# A nanobody against an FeS cluster biogenesis domain-containing protein from Bacillaceae

Target sequence: MKLEISQEAAQWYKEELELQANQSLRLFVRYGGVGGLQPGFSLAVKPEQPKEPLTQTSKEEITFYIEEEDSWYFDGHDLTVKYDASLDEPSFDYNETA

Starting nanobody, numbered sequentially along the chain: QVKLEESGGGLVQAGGSLRLSCAASERSLSTFPYAWFRQAPGAEREFVAVIAPSGEETYYADSVKGRFTISRDNAKVTVYLQMNNLKREDTAVYFCAVIEEAEDGGVIYTRIYWGQGTQVTVSS

Here is the predicted structure of the unmutated complex.
């Protein structure tokens, strides 16, 4: 499972959440929301230090990561976090791992 | 401390049915969503079904839709999984989970607690 994030999306999170250099942002699974990969669930974000990261990437001096306990959610998909200019917010693209 | 106890697993022929139960340790746990997951040998744990606290909203993985039914009894703090038309592909350890959520200062905190699992084996 791969995690990618565009520079624009990373900058949006850094500014919106007022993140400092070398902070970590967890993408985590919650019940509820819309547009999620598994029915009834969606992704959310929070500042948090990694414990057992499944995958991570760094952009804008921020570490973005997913914990191993959330691996079930991705079910053979990779995640690309992009920036949606029309909504001025990040978006999550799920793509089957080749 | 959160504890979940699954029961009802066993050996069943393909096409048969089983009903799993999951009893929660505390009354306060009746306010959260519950889910069933499963893990086959050599595979990752996968989502099966989830039920809202009210019992009125349910969601299913595509592989079990129409065959499995999740339900809950909040008076007993117990969640069920009725499994019909079982297939060999349904063979797995089934885990009950409670999805504890809280919000503090606009931040959502989520934690999933797992039961010990119960074995379901579907024979041809």
């Amino acid at each position: 499972m791969k995690l990618e994030i565009s520079q624009e999306a990373a900058q949006w999170y850094k500014e919106e959440l007022e993140l400092q250099a070398n902070q970590s942002l967890r993408l985590f699974v919650r019940y509820g929301g819309v547009g999620g990969l598994q029915p009834g669930f969606s992704l959310a974000v929070k500042p948090e230090q990694p414990k057992e990261p499944l995958t991570q990437t760094s952009k804008e001096e921020i570490t973005f990561y997913i914990e191993e306990e959330d691996s079930w959610y991705f079910d053979g998909h990779d995640l690309t976090v992009k920036y949606d200019a029309s909504l001025d917010e990040p978006s999550f693209d799920y793509n089957e791992t080749a | 401390q959160v504890k979940l106890e699954e029961s009802g697993g066993g050996l069943v022929q393909a096409g048969g049915s089983l009903r799993l139960s999951c009893a929660a340790s505390e009354r306060s746990l009746s306010t959260f969503p519950y889910a069933w997951f499963r893990q086959a040998p050599g595979a990752e744990r996968e989502f099966v079904a989830v039920i809202a606290p009210s019992g009125e909203e349910t969601y299913y993985a595509d592989s079990v839709k129409g065959r499995f039914t999740i339900s809950r009894d909040n008076a007993k703090v117990t969640v069920y999984l009725q499994m019909n038309n079982l297939k060999r592909e349904d063979t797995a350890v089934y885990f009950c989970a409670v999805i504890e959520e809280a919000e503090d200062g606009g931040v959502i905190y989520t934690r999933i607690y797992w039961g010990q699992g119960t074995q379901v084996t579907v024979s041809s």

Every structure here, and every gain, loss or tie, is computed rather than measured.

## CDR2 and CDR3 around the target's Y31

The first trial makes three edits to the binder: A to M at position 52 and Y to F at 59 in CDR2, and T to S at 110 in CDR3. A52 grazes the target's Y31, Y59 rests on its P39 and G40, and T110 on its F28. Is the variant likely to gain or lose affinity?

It is predicted to lose a great deal. No reliable bound arrangement emerges, so no single edit can be blamed. The start remains the working design.

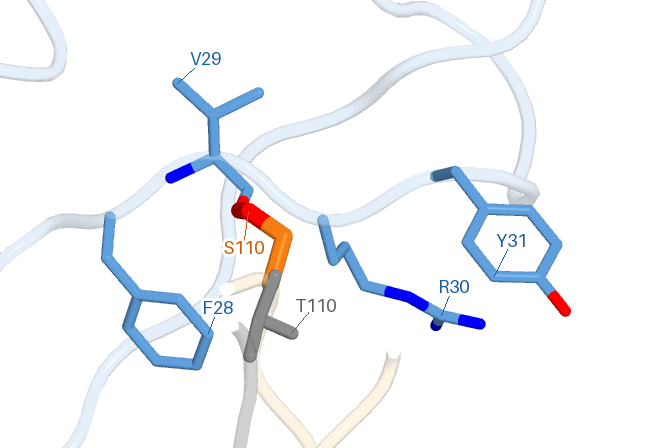
T to S at position 110 near target residues F28 to Y31, with the old side chain gray, the new one orange and the target blue. Each close-up shows one of several predicted models, with close polar atoms joined by dashes; only those that persist from model to model count as bonds in the text.

The next trial changes I to R at position 108, T to S at 110 and R to Y at 111. I108 lies against target R30 and T110 against target F28, while R111 has no lasting contact. Do these edits undermine the working design?

No, they are predicted to build on it, and all three are kept. S110 meets target R30 and hydrogen-bonds to the backbone of target Y31, while binder E101 loses its bond to that backbone. Binder I99 now reaches target Y31, and binder Y109 reaches target F28. This closer fit may outweigh placing R108 near the like charge of target R30. Y111 makes no steady contact, and the credit cannot be divided.

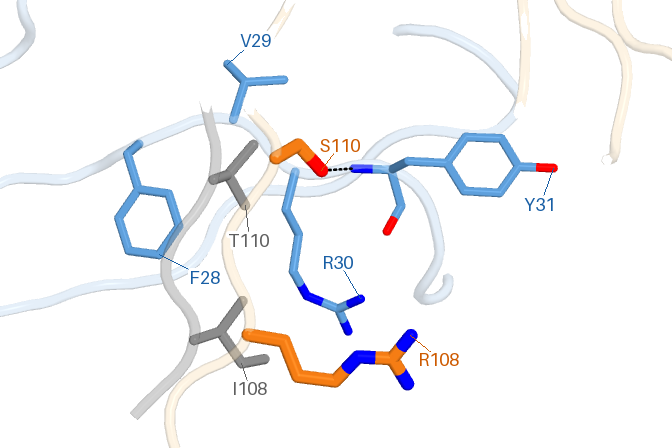
T to S at position 110 and I to R at 108, with target F28, V29, R30 and Y31.

In CDR2, V50 sits against target Y31 and F41, A52 grazes target Y31, and Y59 covers target P39 and G40. Is predicted binding lower or higher after V to Y at position 50, A to L at 52 and Y to L at 59?

Much lower, with no dependable pose. Larger side chains at 50 or 52 may crowd the target's aromatic rings, though this trial isolates neither.

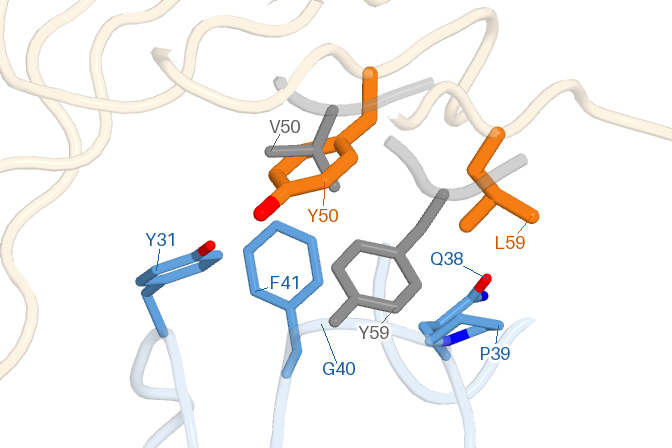
V to Y at position 50 and Y to L at 59, with target Y31 and Q38 to F41.

Binder I99, in CDR3, touches target Y31 and F41. What happens to binding with I to S at position 99?

It likely falls sharply, and the model cannot place the binder with confidence. A small polar serine probably cannot replace the nonpolar surface that isoleucine offers those rings.

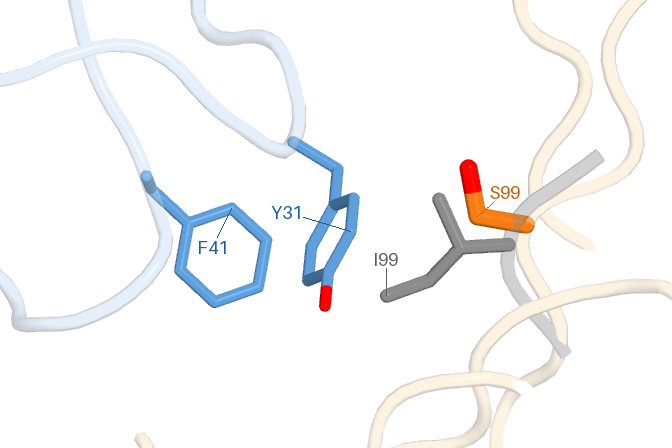
I to S at position 99, overlaid on the earlier design's pose beside target Y31 and F41.

Next come V to Y at position 50, Y to M at 109 and S to W at 110. V50 contacts target Y31 and F41, Y109 contacts target F28 and K46, and S110 touches target R30 and bonds to the Y31 backbone. Should affinity rise or fall?

A steep fall is predicted, without a trustworthy pose. Both variants with Y50 fare badly, but tryptophan crowding the serine's site is just as plausible a cause.

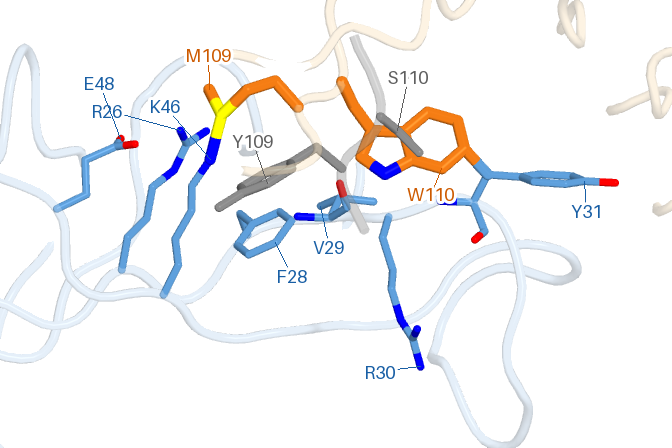
S to W at position 110 and Y to M at 109, with target F28 to Y31 and K46.

Another trial combines A to G at position 52, Y to G at 59 and S to H at 110. The old residues lie by target Y31, target P39 and G40, and target R30 and Y31, respectively. Does this weaken the working design's hold?

Yes, severely in the prediction, and no convincing complex forms. The glycines remove packing surface and may loosen CDR2, while histidine may be too large for its site.

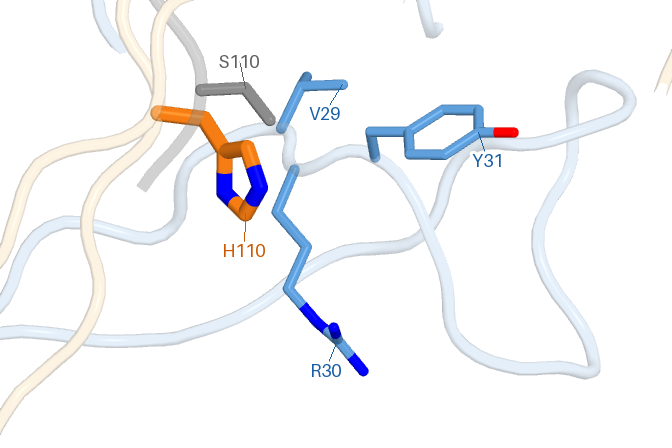
S to H at position 110, with target V29, R30 and Y31.

## CDR3 at the target's W72 and F28

Binder I112 only brushes target W72. Is predicted binding lower or higher after I to F at position 112?

Higher, and the edit joins the working design. F112 packs against both F41 and W72 of the target, although binder I99 loses touch with target Y31. The broad ring probably fills space in this aromatic patch that isoleucine leaves open.

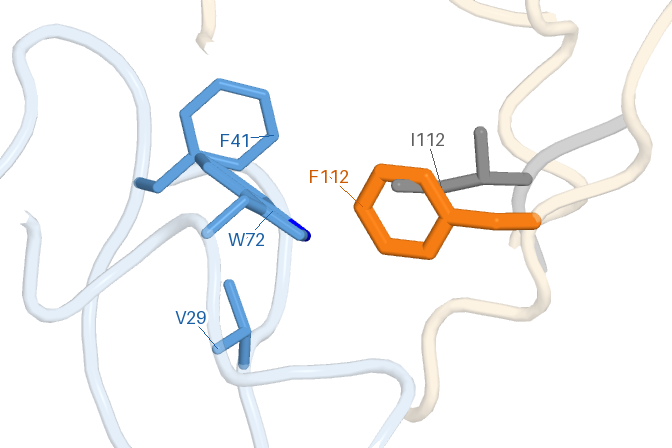
I to F at position 112, with target V29, F41 and W72.

Binder V107 has no persistent contact with the target. What happens to binding with V to I at position 107?

It likely stays about the same, so valine remains. I107 reaches target F28, and the binder's framework residue F47 touches target Q38, but these additions apparently count for little.

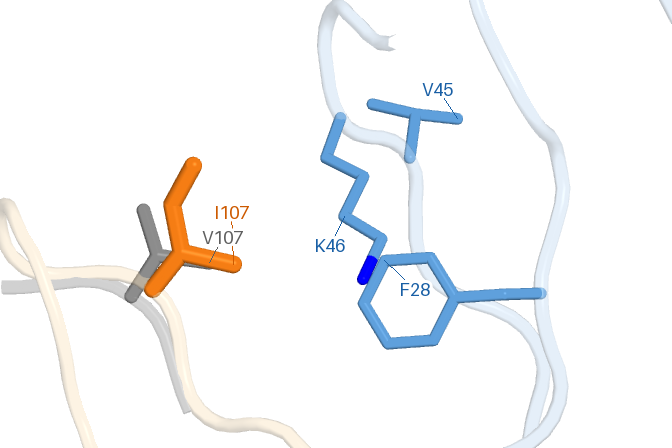
V to I at position 107, with target F28, V45 and K46.

Binder S110 sits against target R30 and hydrogen-bonds to the backbone of target Y31. Is S to M at position 110 likely to gain or lose affinity?

A large loss is predicted. M110 touches target F28, R30 and Y31, but the hydrogen bond disappears and binder Y109 leaves target F28. Extra packing seems a poor exchange for a small polar residue close to the target's strand. The earlier tryptophan and histidine variants fit that reading.

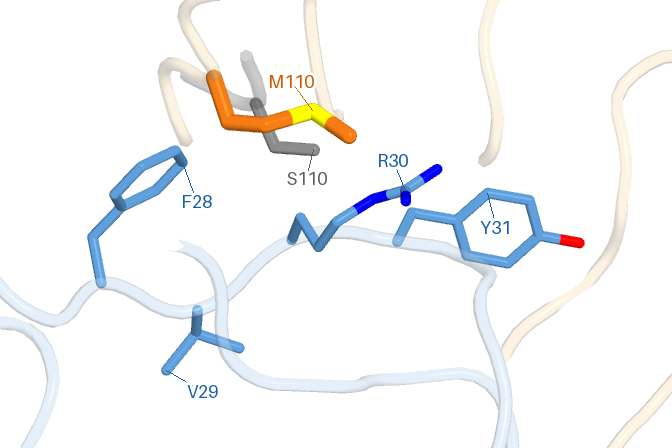
S to M at position 110, with target F28, V29, R30 and Y31.

## CDR1 and CDR3 at the target's aromatic residues and K46

In CDR1, binder P33 rests on target Y31. Does P to W at position 33 undermine the working design?

Yes, the predicted loss is large, and no reliable pose is found. Tryptophan may be too bulky here, and removing proline may also alter the loop's shape.

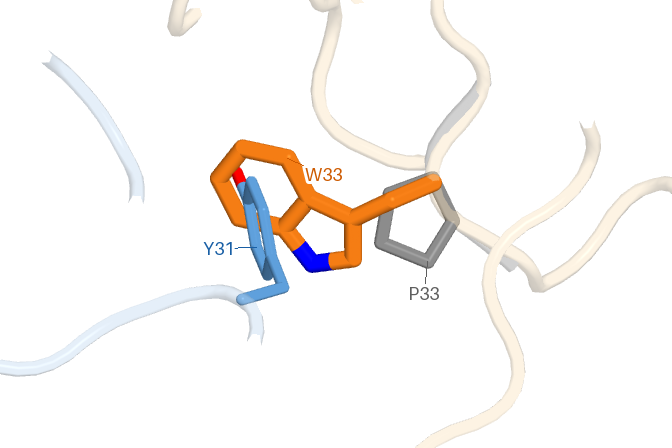
P to W at position 33, overlaid on the earlier design's pose beside target Y31.

Binder Y109 lies against target F28 and K46. Is predicted binding lower or higher after Y to V at position 109?

Higher, and the edit is carried forward. V109 keeps both contacts, binder V107 now meets target F28, and binder D104 forms a salt bridge with target K46, despite nearing the like charge of target E48. The smaller side chain probably lets neighboring parts of CDR3 settle closer.

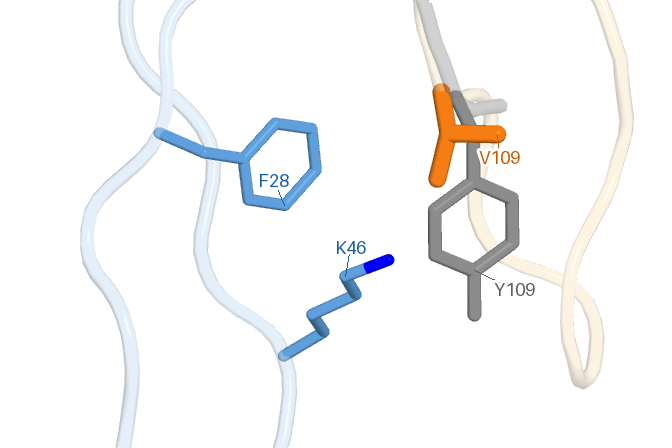
Y to V at position 109, with target F28 and K46.

Binder F112 packs against target F41 and W72. What happens to binding with F to Y at position 112?

It likely goes down. Y112 touches the same residues, so the contacts do not explain the loss. One possibility is that the added hydroxyl is costly to bury in a nonpolar patch.

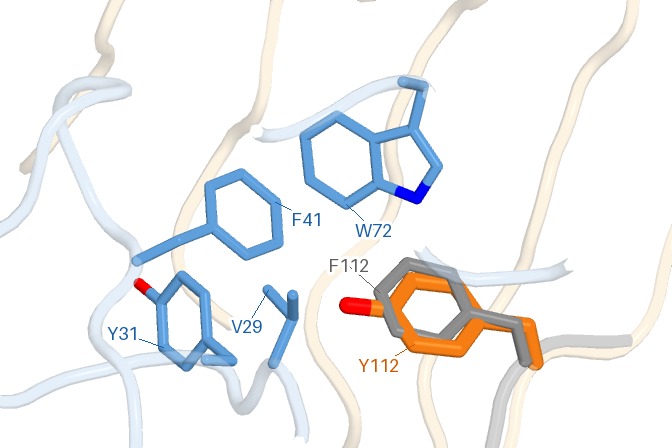
F to Y at position 112, with target V29, Y31, F41 and W72.

Binder P33 still rests on target Y31. Would P to E at position 33 be expected to gain or lose affinity?

It is expected to lose affinity. E33 still touches target Y31, but the binder's framework E44 loses a hydrogen bond to target S71. Since tryptophan also fares worse, proline's compact, rigid ring may help seat the binder.

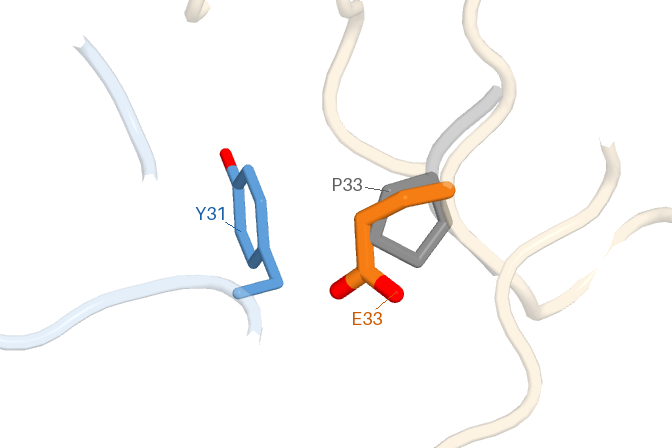
P to E at position 33, with target Y31.

The next trial changes E to L at position 101, D to N at 104 and V to Y at 109. E101 skims target Y31, D104 pairs with target K46, and V109 touches target F28 and K46. Does this set back the working design?

Yes, predicted binding weakens. L101 packs on target Y31 and Y109 keeps valine's partners, but neutral N104 has no steady contact. Binder V107 leaves target F28, and binder E44 loses its bond to target S71. The missing salt bridge and the restored tyrosine could each contribute.

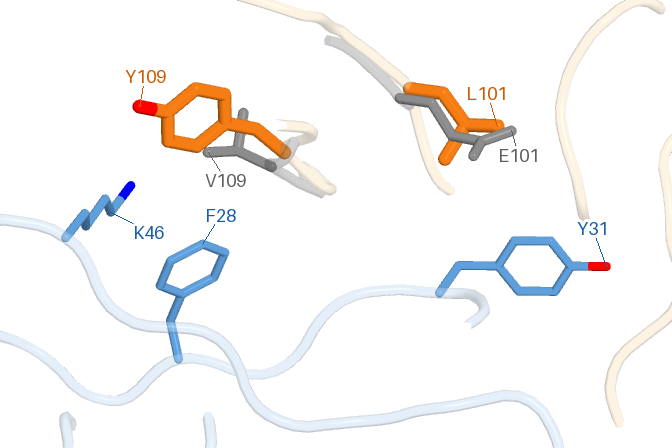
V to Y at position 109 and E to L at 101, with target F28, Y31 and K46.

## Binder loops at the target's P39 and R30

Binder Y59 covers target P39 and G40. Is predicted binding lower or higher after Y to L at position 59?

Neither, so tyrosine stays. L59 keeps target P39 but not G40, and binder R108 gains packing against target R30. A ring seems dispensable here, which suggests that the earlier loss with L59 owed more to the edits at 50 or 52.

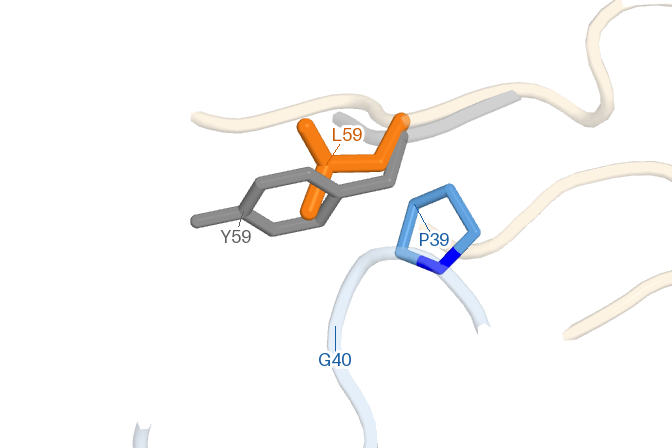
Y to L at position 59, with target P39 and G40.

Binder P53 grazes target Y31, V107 touches target F28, and R108 lies near the like-charged target R30. What happens to binding with P to A at position 53, V to I at 107 and R to P at 108?

It likely holds level, and the edits are not kept. A53 has no steady contact, I107 shifts to target K46, P108 packs on target R30, and binder I99 regains target Y31. Removing the charge repulsion brings no net benefit, perhaps because other changes offset it.

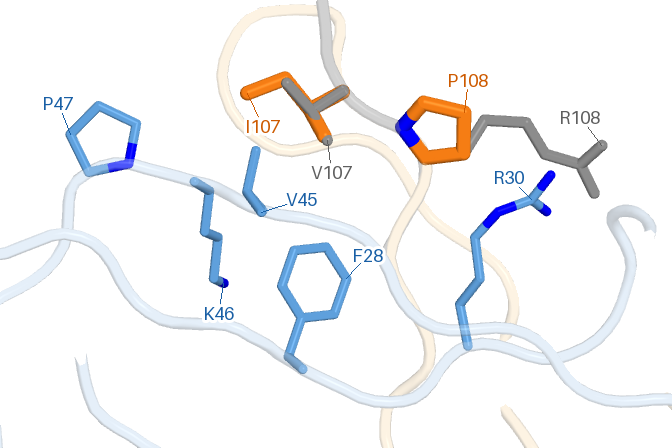
V to I at position 107 and R to P at 108, with target F28, R30, V45 and K46.

## What the target wants from a binder

The best design is predicted to bind far better than the start, with a confidently modelled interface. It carries R108, V109, S110, Y111 and F112, all in CDR3.

Final sequence: QVKLEESGGGLVQAGGSLRLSCAASERSLSTFPYAWFRQAPGAEREFVAVIAPSGEETYYADSVKGRFTISRDNAKVTVYLQMNNLKREDTAVYFCAVIEEAEDGGVRVSYFYWGQGTQVTVSS

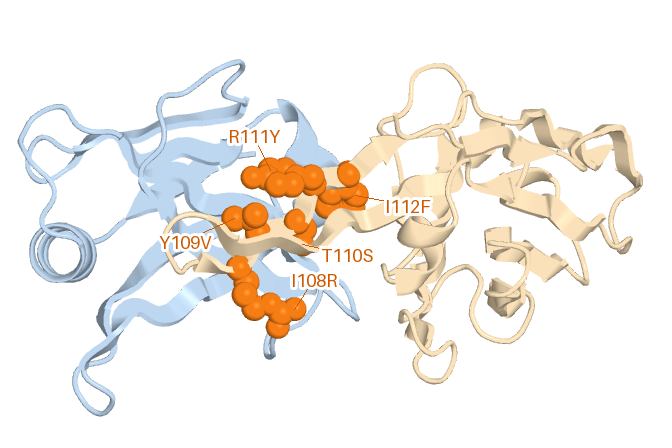
The final complex, with the target pale blue, the binder pale orange and side chains that differ from the start as orange spheres.

The predictions favor nonpolar cover for the target's Y31, F41 and W72. Binder P33, V50 and I99 supply it, along with framework F37 and F47, which are never varied. Position 112 does best with phenylalanine, ahead of isoleucine or tyrosine.

Along the target's F28 to Y31 strand, they favor compact side chains: serine at binder position 110 for the backbone hydrogen bond, and valine at 109, which seems to let binder D104 pair with target K46. Positions 59 and 107 tolerate the aliphatic replacements tried.

They argue against serine at 99, tryptophan or glutamate at 33, and bulky residues at 110. Enlarging 50 or 52 also looks risky, though neither is tested alone. Added contacts do not guarantee better predicted binding.